Scientist: The target is a DUF4286 domain-containing protein from Sphingobacterium: MYLYNISIITEDSVHAEIMDWVKTEILSQNEYPAKFLALLNSPHEGQTHCIQLVVEKEQDIETFNAKYLVPFQEFISTSHHGKAFIFDSIMKYL

The starting design is a 67-residue minibinder: MITQTVTYESADGNEIEAEHRVRRSDLEARIRRLGLPYAEFPFIDPDGSVVLARFDRDGNATVRVIQ

The two are predicted to dock like this:
């Protein structure tokens, strides 16, 4: 069983648009159990939000990425280059 | 895509192995914006703690747990 954390870091100028895209294009359509969290105490400039999935198999992560993160990264790269970043972490439950 | 696996001790004393992924272009852009020899990316670990993944210019990663 795996914890998949996706950190989305946005400048204030693009934050509202990016969050709307995430809610509309990812969270509303996603079939995996997921949480959407705002980091209130991040030490970094900008706003950080996390999508967290708990999945049974590593393949479920790759399925989620292909369906949702690839288009999301394409959107960021095309529309908001340099103002929003995606960072992800895969952790195995022991 | 830069992939780095880091093992660290959580705030609760658990050993955590995390595979971190970031695009090289994003790492380079963030380092350039900060004017530092590294960039940090926050994530939330299985214990619910906020943790910082630090990447240097070469893509090497370390972890810093925030209290």
């Amino acid at each position: 069983m795996y914890l998949y954390n996706i950190s989305i870091i946005t400048e204030d100028s693009v934050h509202a648009e990016i969050m709307d895209w995430v809610k509309t294009e990812i969270l509303s359509q996603n079939e995996y159990p997921a949480k959407f969290l705002a980091l209130l105490n991040s030490p970094h400039e900008g706003q950080t939000h996390c999508i967290q999935l708990v999945v049974e198999k590593e393949q479920d992560i790759e399925t989620f990425n292909a369906k949702y993160l690839v288009p999301f990264q394409e959107f960021i790269s095309t529309s908001h280059h340099g103002k929003a970043f995606i960072f992800d972490s895969i952790m195995k439950y022991l | 895509m830069i992939t780095q696996t880091v093992t660290y001790e959580s705030a609760d004393g658990n050993e955590i192995e995390a595979e971190h992924r970031v695009r090289r272009s994003d790492l380079e852009a963030r380092i350039r914006r900060l004017g530092l020899p590294y960039a940090e990316f926050p994530f939330i670990d299985p214990d619910g703690s906020v943790v910082l993944a630090r990447f240097d210019r070469d893509g090497n990663a370390t972890v810093r747990v925030i209290q």

How does it sit?

Colleague: Its second strand pairs with the target strand carrying Asp88 and Ile90, and binder Arg21 forms salt bridges with target Glu62 and Asp88. Binder Phe41, Phe43, Ala53 and Phe55 gather around target Phe87, while binder Ile44 covers a patch around target Leu37. These structures and all the changes in binding are computational predictions, unconfirmed by measurement.

Scientist: What do the binder mutations H20F and S25E do?

Colleague: His20 touches target Phe87 and hydrogen-bonds to Ser89; Ser25 has no stable contact. Predicted affinity increases, making this mutant the parent sequence. Phe20 lies against both target residues while Glu25 stays free, suggesting that nonpolar packing serves this spot better than the hydrogen bond.

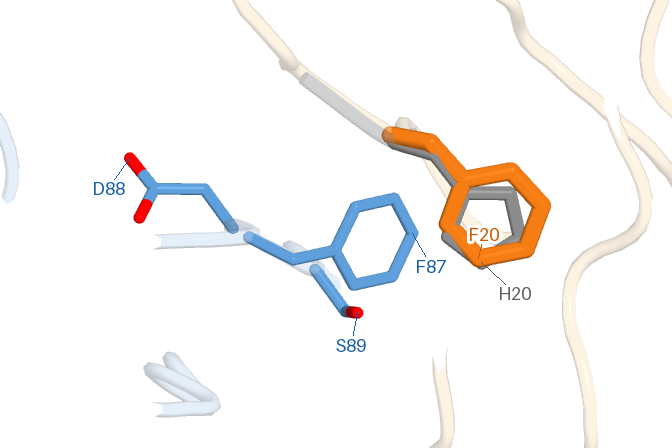
H20F, with the old side chain gray, the new one orange, and target Phe87, Asp88 and Ser89 blue. In every panel, a dashed line is a polar contact in that particular model; the text follows the consensus of the predictions, so the two can differ.

Scientist: What about E17Y with D26F?

Colleague: Glu17 grazes target residues 90 to 92, and Asp26, in the helix, rests on target Phe85. Predicted affinity is about unchanged, so the parent sequence stays. Phe26 also reaches target Gln73, Ile76 and Ile86, but contacts lost elsewhere may offset that.

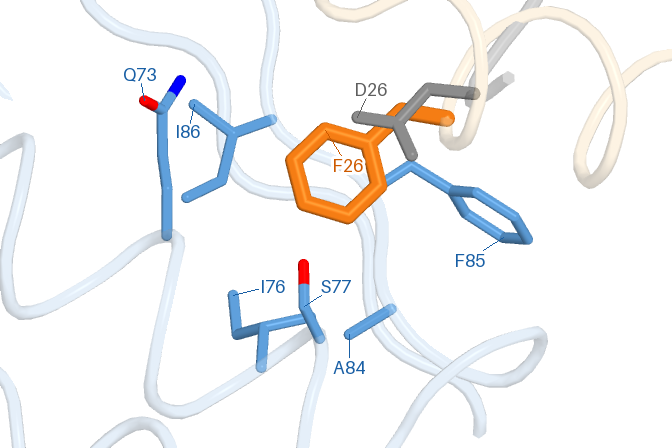
D26F beside target Gln73, Ile76, Phe85 and Ile86.

Scientist: And F20Y with I44T?

Colleague: Phe20 meets target Phe87 and Ser89; Ile44, in the third strand, covers target Leu37, Leu39, Cys50 and Gln52. This mutant scores below the parent sequence. Tyr20 keeps its partners, but Thr44 retains only a backbone hydrogen bond to Gln52. Threonine is probably too small and polar for that patch, though the tyrosine may also cost something.

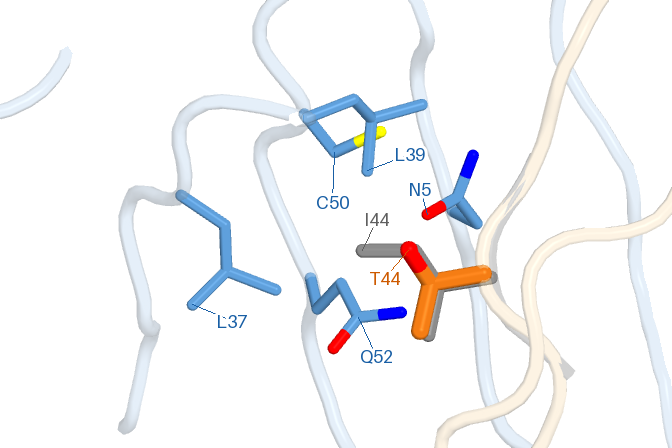
I44T among target Leu37, Leu39, Cys50 and Gln52.

Scientist: How do A18F and E19F fare?

Colleague: In the second strand, Ala18 touches target Met91, and Glu19 pairs its backbone with target Ile90. The predicted loss is large. Both phenylalanines keep those contacts, but binder Ile16, Arg21 and Val22 each lose packing, so the added bulk may unseat the strand.

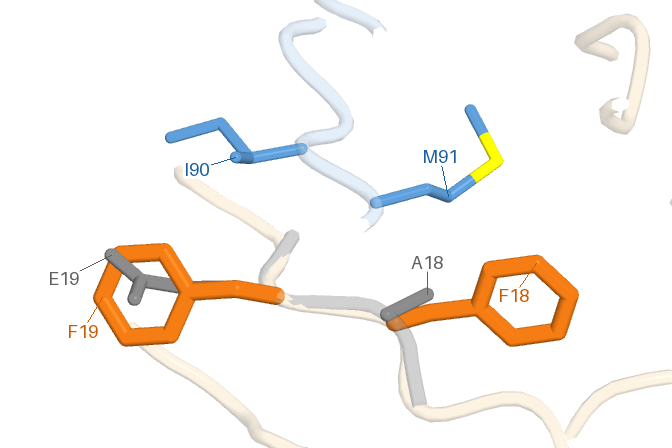
A18F and E19F against target Ile90 and Met91.

Scientist: What happens with I16V and F20L?

Colleague: Ile16 leans on target Met91, and Phe20 on target Phe87 and Ser89. The mutant scores level with the parent sequence and is not kept. Both replacements hold the same partners, suggesting that position 20 can manage with a nonaromatic hydrophobic side chain.

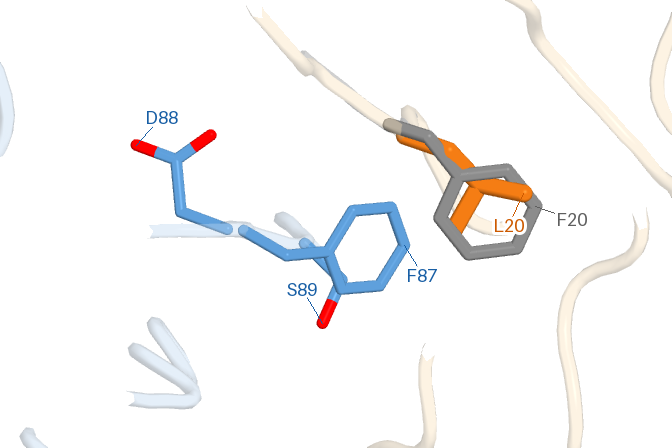
F20L next to target Phe87, Asp88 and Ser89.

Scientist: And E17P with F41E?

Colleague: Glu17 only skims the target, while Phe41, in the third strand, sits on target Phe87. Predicted affinity decreases sharply, and no reliable bound arrangement emerges. A charge in the aromatic cluster and a proline in the pairing strand are both plausible causes.

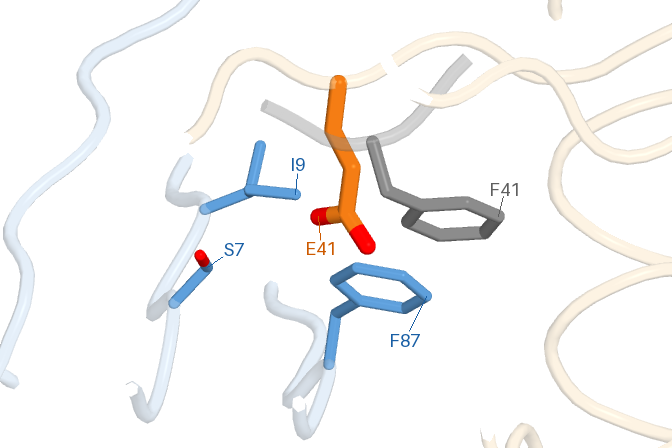
F41E laid onto the parent sequence's pose, near target Ser7, Ile9 and Phe87.

Scientist: What about F41D with P46S?

Colleague: Phe41 contacts target Phe87, and the loop residue Pro46 touches target Leu3 and Met91. The pair is expected to reduce affinity greatly. Asp41 lies against target Ile9 and Phe87, where shielding a carboxylate from water is probably costly. Ser46 exchanges its partners for target Tyr93, which may add to the penalty.

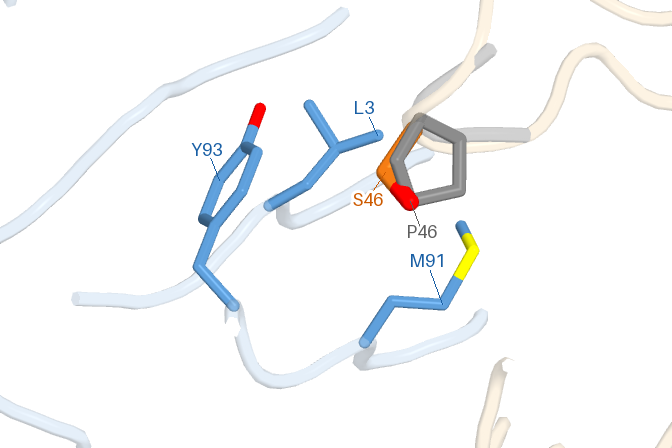
P46S with target Leu3, Met91 and Tyr93.

Scientist: How does I16V do alongside E19Q?

Colleague: Ile16 touches target Met91; Glu19 pairs with and rests against target Ile90. Predicted affinity holds steady, and the parent sequence remains. Val16 still reaches Met91, and Gln19 loses the packing but keeps the backbone bond, so the acid at 19 seems dispensable.

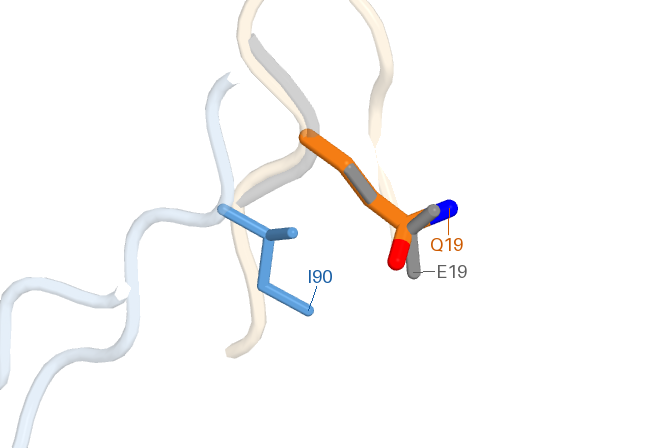
E19Q beside target Ile90.

Scientist: And E19P with P46Q?

Colleague: Glu19 has that backbone bond to target Ile90, and Pro46 sits on target Leu3 and Met91. This scores far below the parent sequence. Pro19 bonds to target Ser89 instead, Gln46 loses Leu3, and binder Arg21 loses its bridge to target Glu62. Proline has no amide hydrogen to donate, so disrupted strand pairing is a likely contributor.

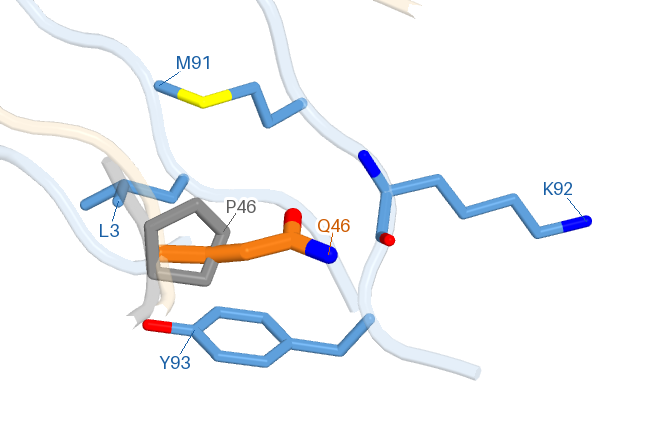
P46Q near target Leu3, Met91, Lys92 and Tyr93.

Scientist: What comes of F20Y with E40K?

Colleague: Phe20 lies on target Phe87 and Ser89, and Glu40 hydrogen-bonds to target His44. There is a large predicted loss. Tyr20 keeps its contacts, Lys40 hardly reaches His44, and packing on target Ile90 disappears. Both Tyr20 mutants score lower, so the hydroxyl may fit poorly, but the charge reversal could matter too.

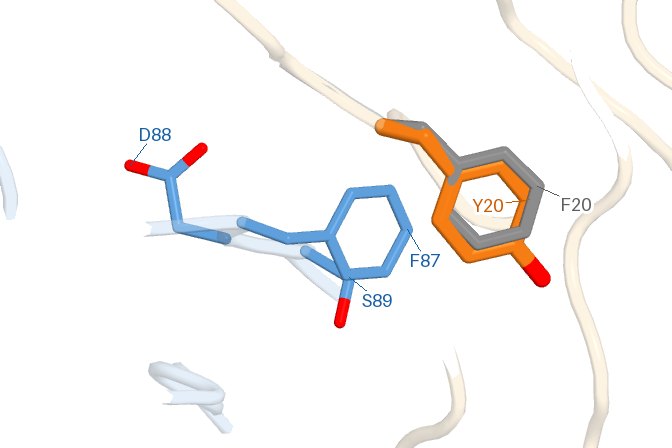
F20Y against target Phe87, Asp88 and Ser89.

Scientist: And E19K with E40D?

Colleague: Glu19 pairs with target Ile90, and Glu40 bonds to target His44. These are expected to enhance affinity, and the mutant becomes the parent sequence. Lys19 preserves the Ile90 contacts, Asp40 only brushes His44, and binder Pro46 gains target Tyr93. Lysine may suit the nearby target Glu58, but no salt bridge appears, and the contacts leave the gain largely unexplained.

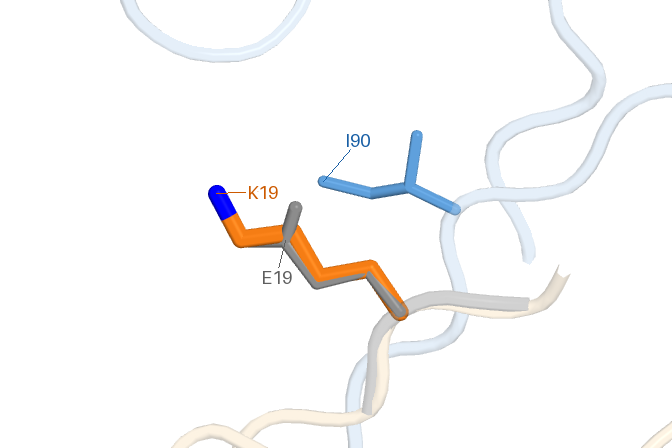
E19K alongside target Ile90.

Scientist: What do R33E and V50P do?

Colleague: Arg33, in the helix, forms a salt bridge with target Glu11; Val50, in the fourth strand, touches target Leu39. Predicted affinity decreases. Glu33 now faces a like charge, which probably repels it. Pro50 keeps its contact but may strain the strand.

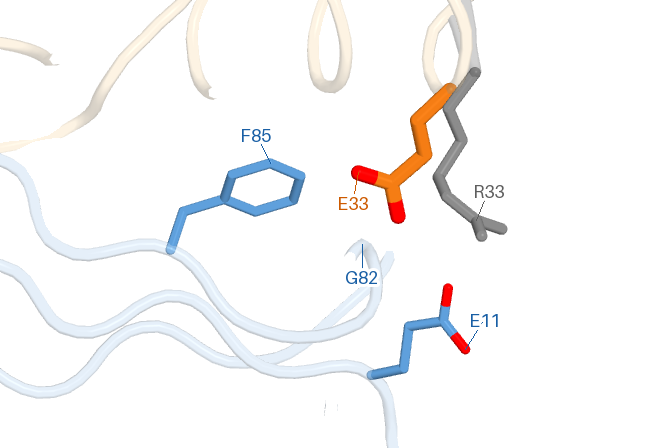
R33E near target Glu11, Gly82 and Phe85.

Scientist: How about E17Q and R23Q?

Colleague: In this parent sequence, Glu17 pairs its backbone with target Lys92 and touches Leu94, while the loop residue Arg23 rests on target Gln73. The result is a predicted loss. Both glutamines make only glancing contact. Removing the negative charge near Lys92 may loosen the pairing, though either mutation could be responsible.

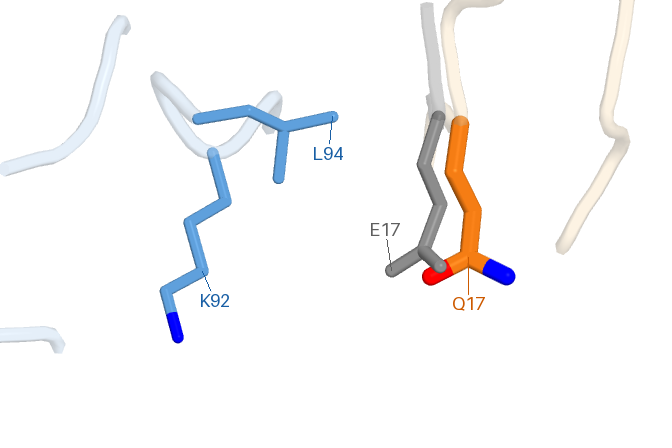
E17Q beside target Lys92 and Leu94.

Scientist: And P42K with L52I?

Colleague: Pro42 nestles against target Leu39 and Thr48, and Leu52 against target Pro43. No appreciable change is predicted, so neither is kept. Both positions lose that packing, but Lys42 bridges to target Glu45 and bonds to the backbone of Leu40, apparently an even trade.

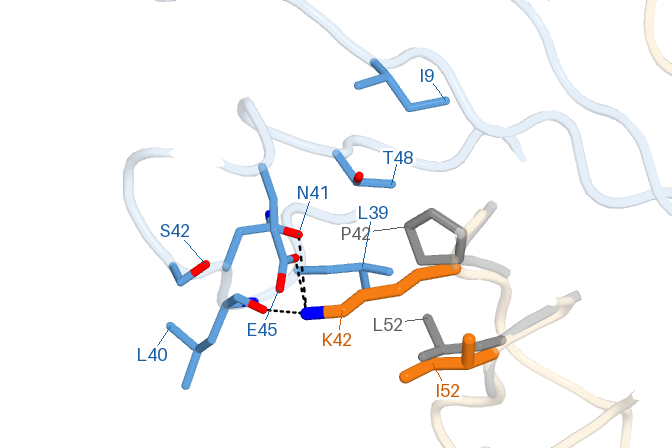
P42K and L52I with target Leu39, Leu40, Glu45 and Thr48.

Scientist: What about N14A with F43Y?

Colleague: Asn14 touches target Tyr93, and Phe43 spans target Phe87, Ser89 and Met91. The mutant scores below the parent sequence. Tyr43 keeps those partners, while binder Ala14 and Pro46 both let go of Tyr93. That loss, or a hydroxyl in largely nonpolar surroundings, could explain it.

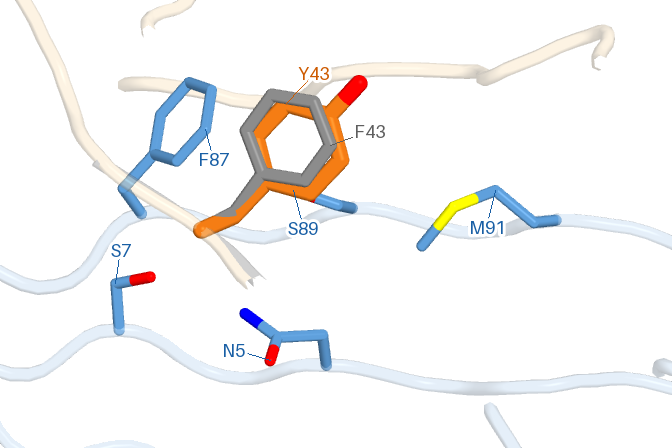
F43Y among target Phe87, Ser89 and Met91.

Scientist: How do E15L and A29I fare?

Colleague: Glu15 pairs with and lies against target Leu94; Ala29, in the helix, scarcely reaches target Phe85. There is a predicted gain, and this becomes the parent sequence. Leu15 keeps the Leu94 contacts, Ile29 settles on Phe85, and binder Glu25 gains a hydrogen bond to target His81. Both mutations offer more nonpolar surface to hydrophobic partners, so either may contribute.

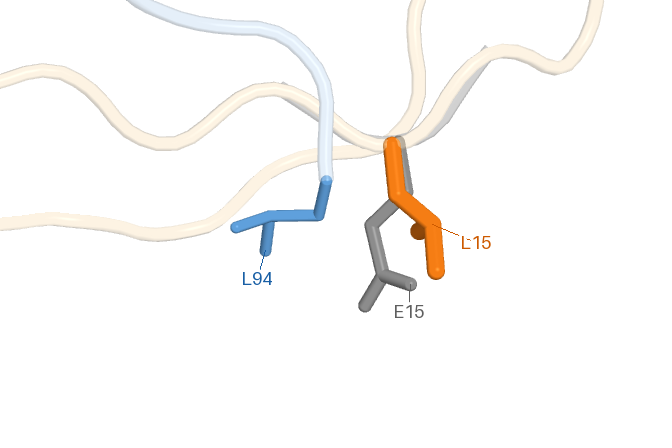
E15L next to target Leu94.

Scientist: And I16Y with E17Y?

Colleague: Ile16 sits on target Met91 and Tyr93, and Glu17 pairs with target Lys92. Predicted affinity decreases. Both tyrosines merely graze the target, and binder Leu15 loses its backbone bond to target Leu94. E17Y appeared tolerated before position 17 was paired, so the cost may come from Tyr16 or from having more to disrupt.

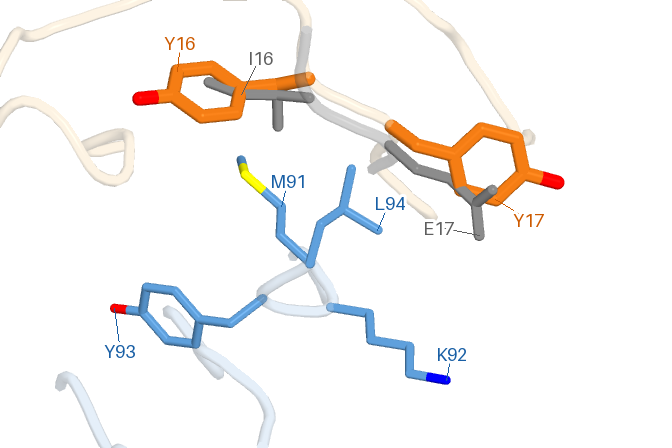
I16Y and E17Y along target Met91, Lys92, Tyr93 and Leu94.

Scientist: What happens with L15K and D26P?

Colleague: Leu15 pairs with target Leu94, and Asp26 touches target Phe85. They are expected to reduce affinity. Both contacts survive, but binder Val22 and Glu25 lose packing on target Phe87 and His81, respectively. Proline may distort the helix, and lysine may be a poorer neighbor for Leu94.

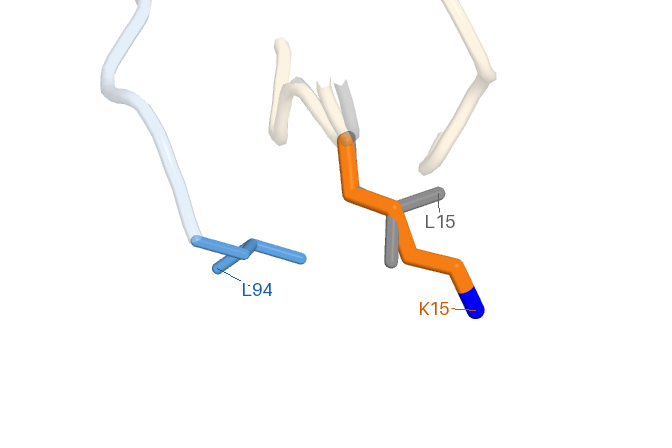
L15K beside target Leu94.

Scientist: And R30K with A53V?

Colleague: Arg30 stretches from the helix across target Ile9 and Phe85; Ala53, in the fourth strand, touches target Phe87. This scores below the parent sequence. Lys30 loses Ile9, Val53 stays on Phe87, and the backbone bond to target Leu94 disappears. Shorter reach at 30 or crowding at 53 might shift the binder.

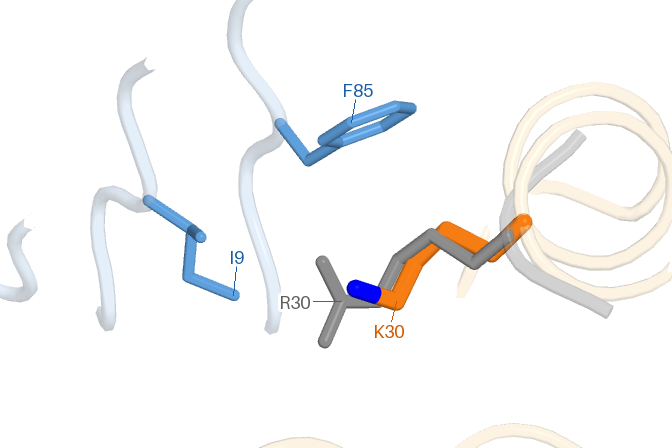
R30K near target Ile9 and Phe85.

Scientist: Which design comes out best overall?

Colleague: The one carrying E15L, E19K, H20F, S25E, A29I and E40D. Its predicted affinity is far above the starting design's, and its interface is modelled with confidence. Its sequence is: MITQTVTYESADGNLIEAKFRVRREDLEIRIRRLGLPYADFPFIDPDGSVVLARFDRDGNATVRVIQ

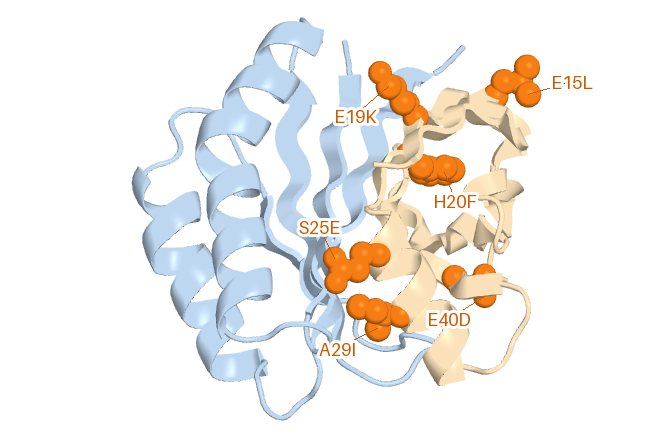
The final complex, with the target pale blue, the binder pale orange, and side chains that differ from the start as orange spheres.

Scientist: So what does this target want from a binder?

Colleague: The predictions favor a strand paired along target Asp88 to Leu94, through binder Leu15, Glu17, Lys19 and Arg21, with Arg21 also bridging to target Glu62 and Asp88. Beside it they favor hydrophobic cover: phenylalanine or leucine at binder position 20, with Phe41 and Phe43, around target Phe87; Ile44 on target Leu37 and Leu39; Pro46 on target Leu3 and Met91; and Ile29 on target Phe85. In the helix, they favor keeping Arg30 across target Ile9 and a positive charge at 33 opposite target Glu11.

Because the mutations come in pairs, individual effects are inferred. Still, the predictions argue against acids at binder positions 33 and 41, lysine at 40, tyrosine at 20 or 43, polar replacements at 44 and 46, large rings at 16 or 18, and new prolines in the strands or helix.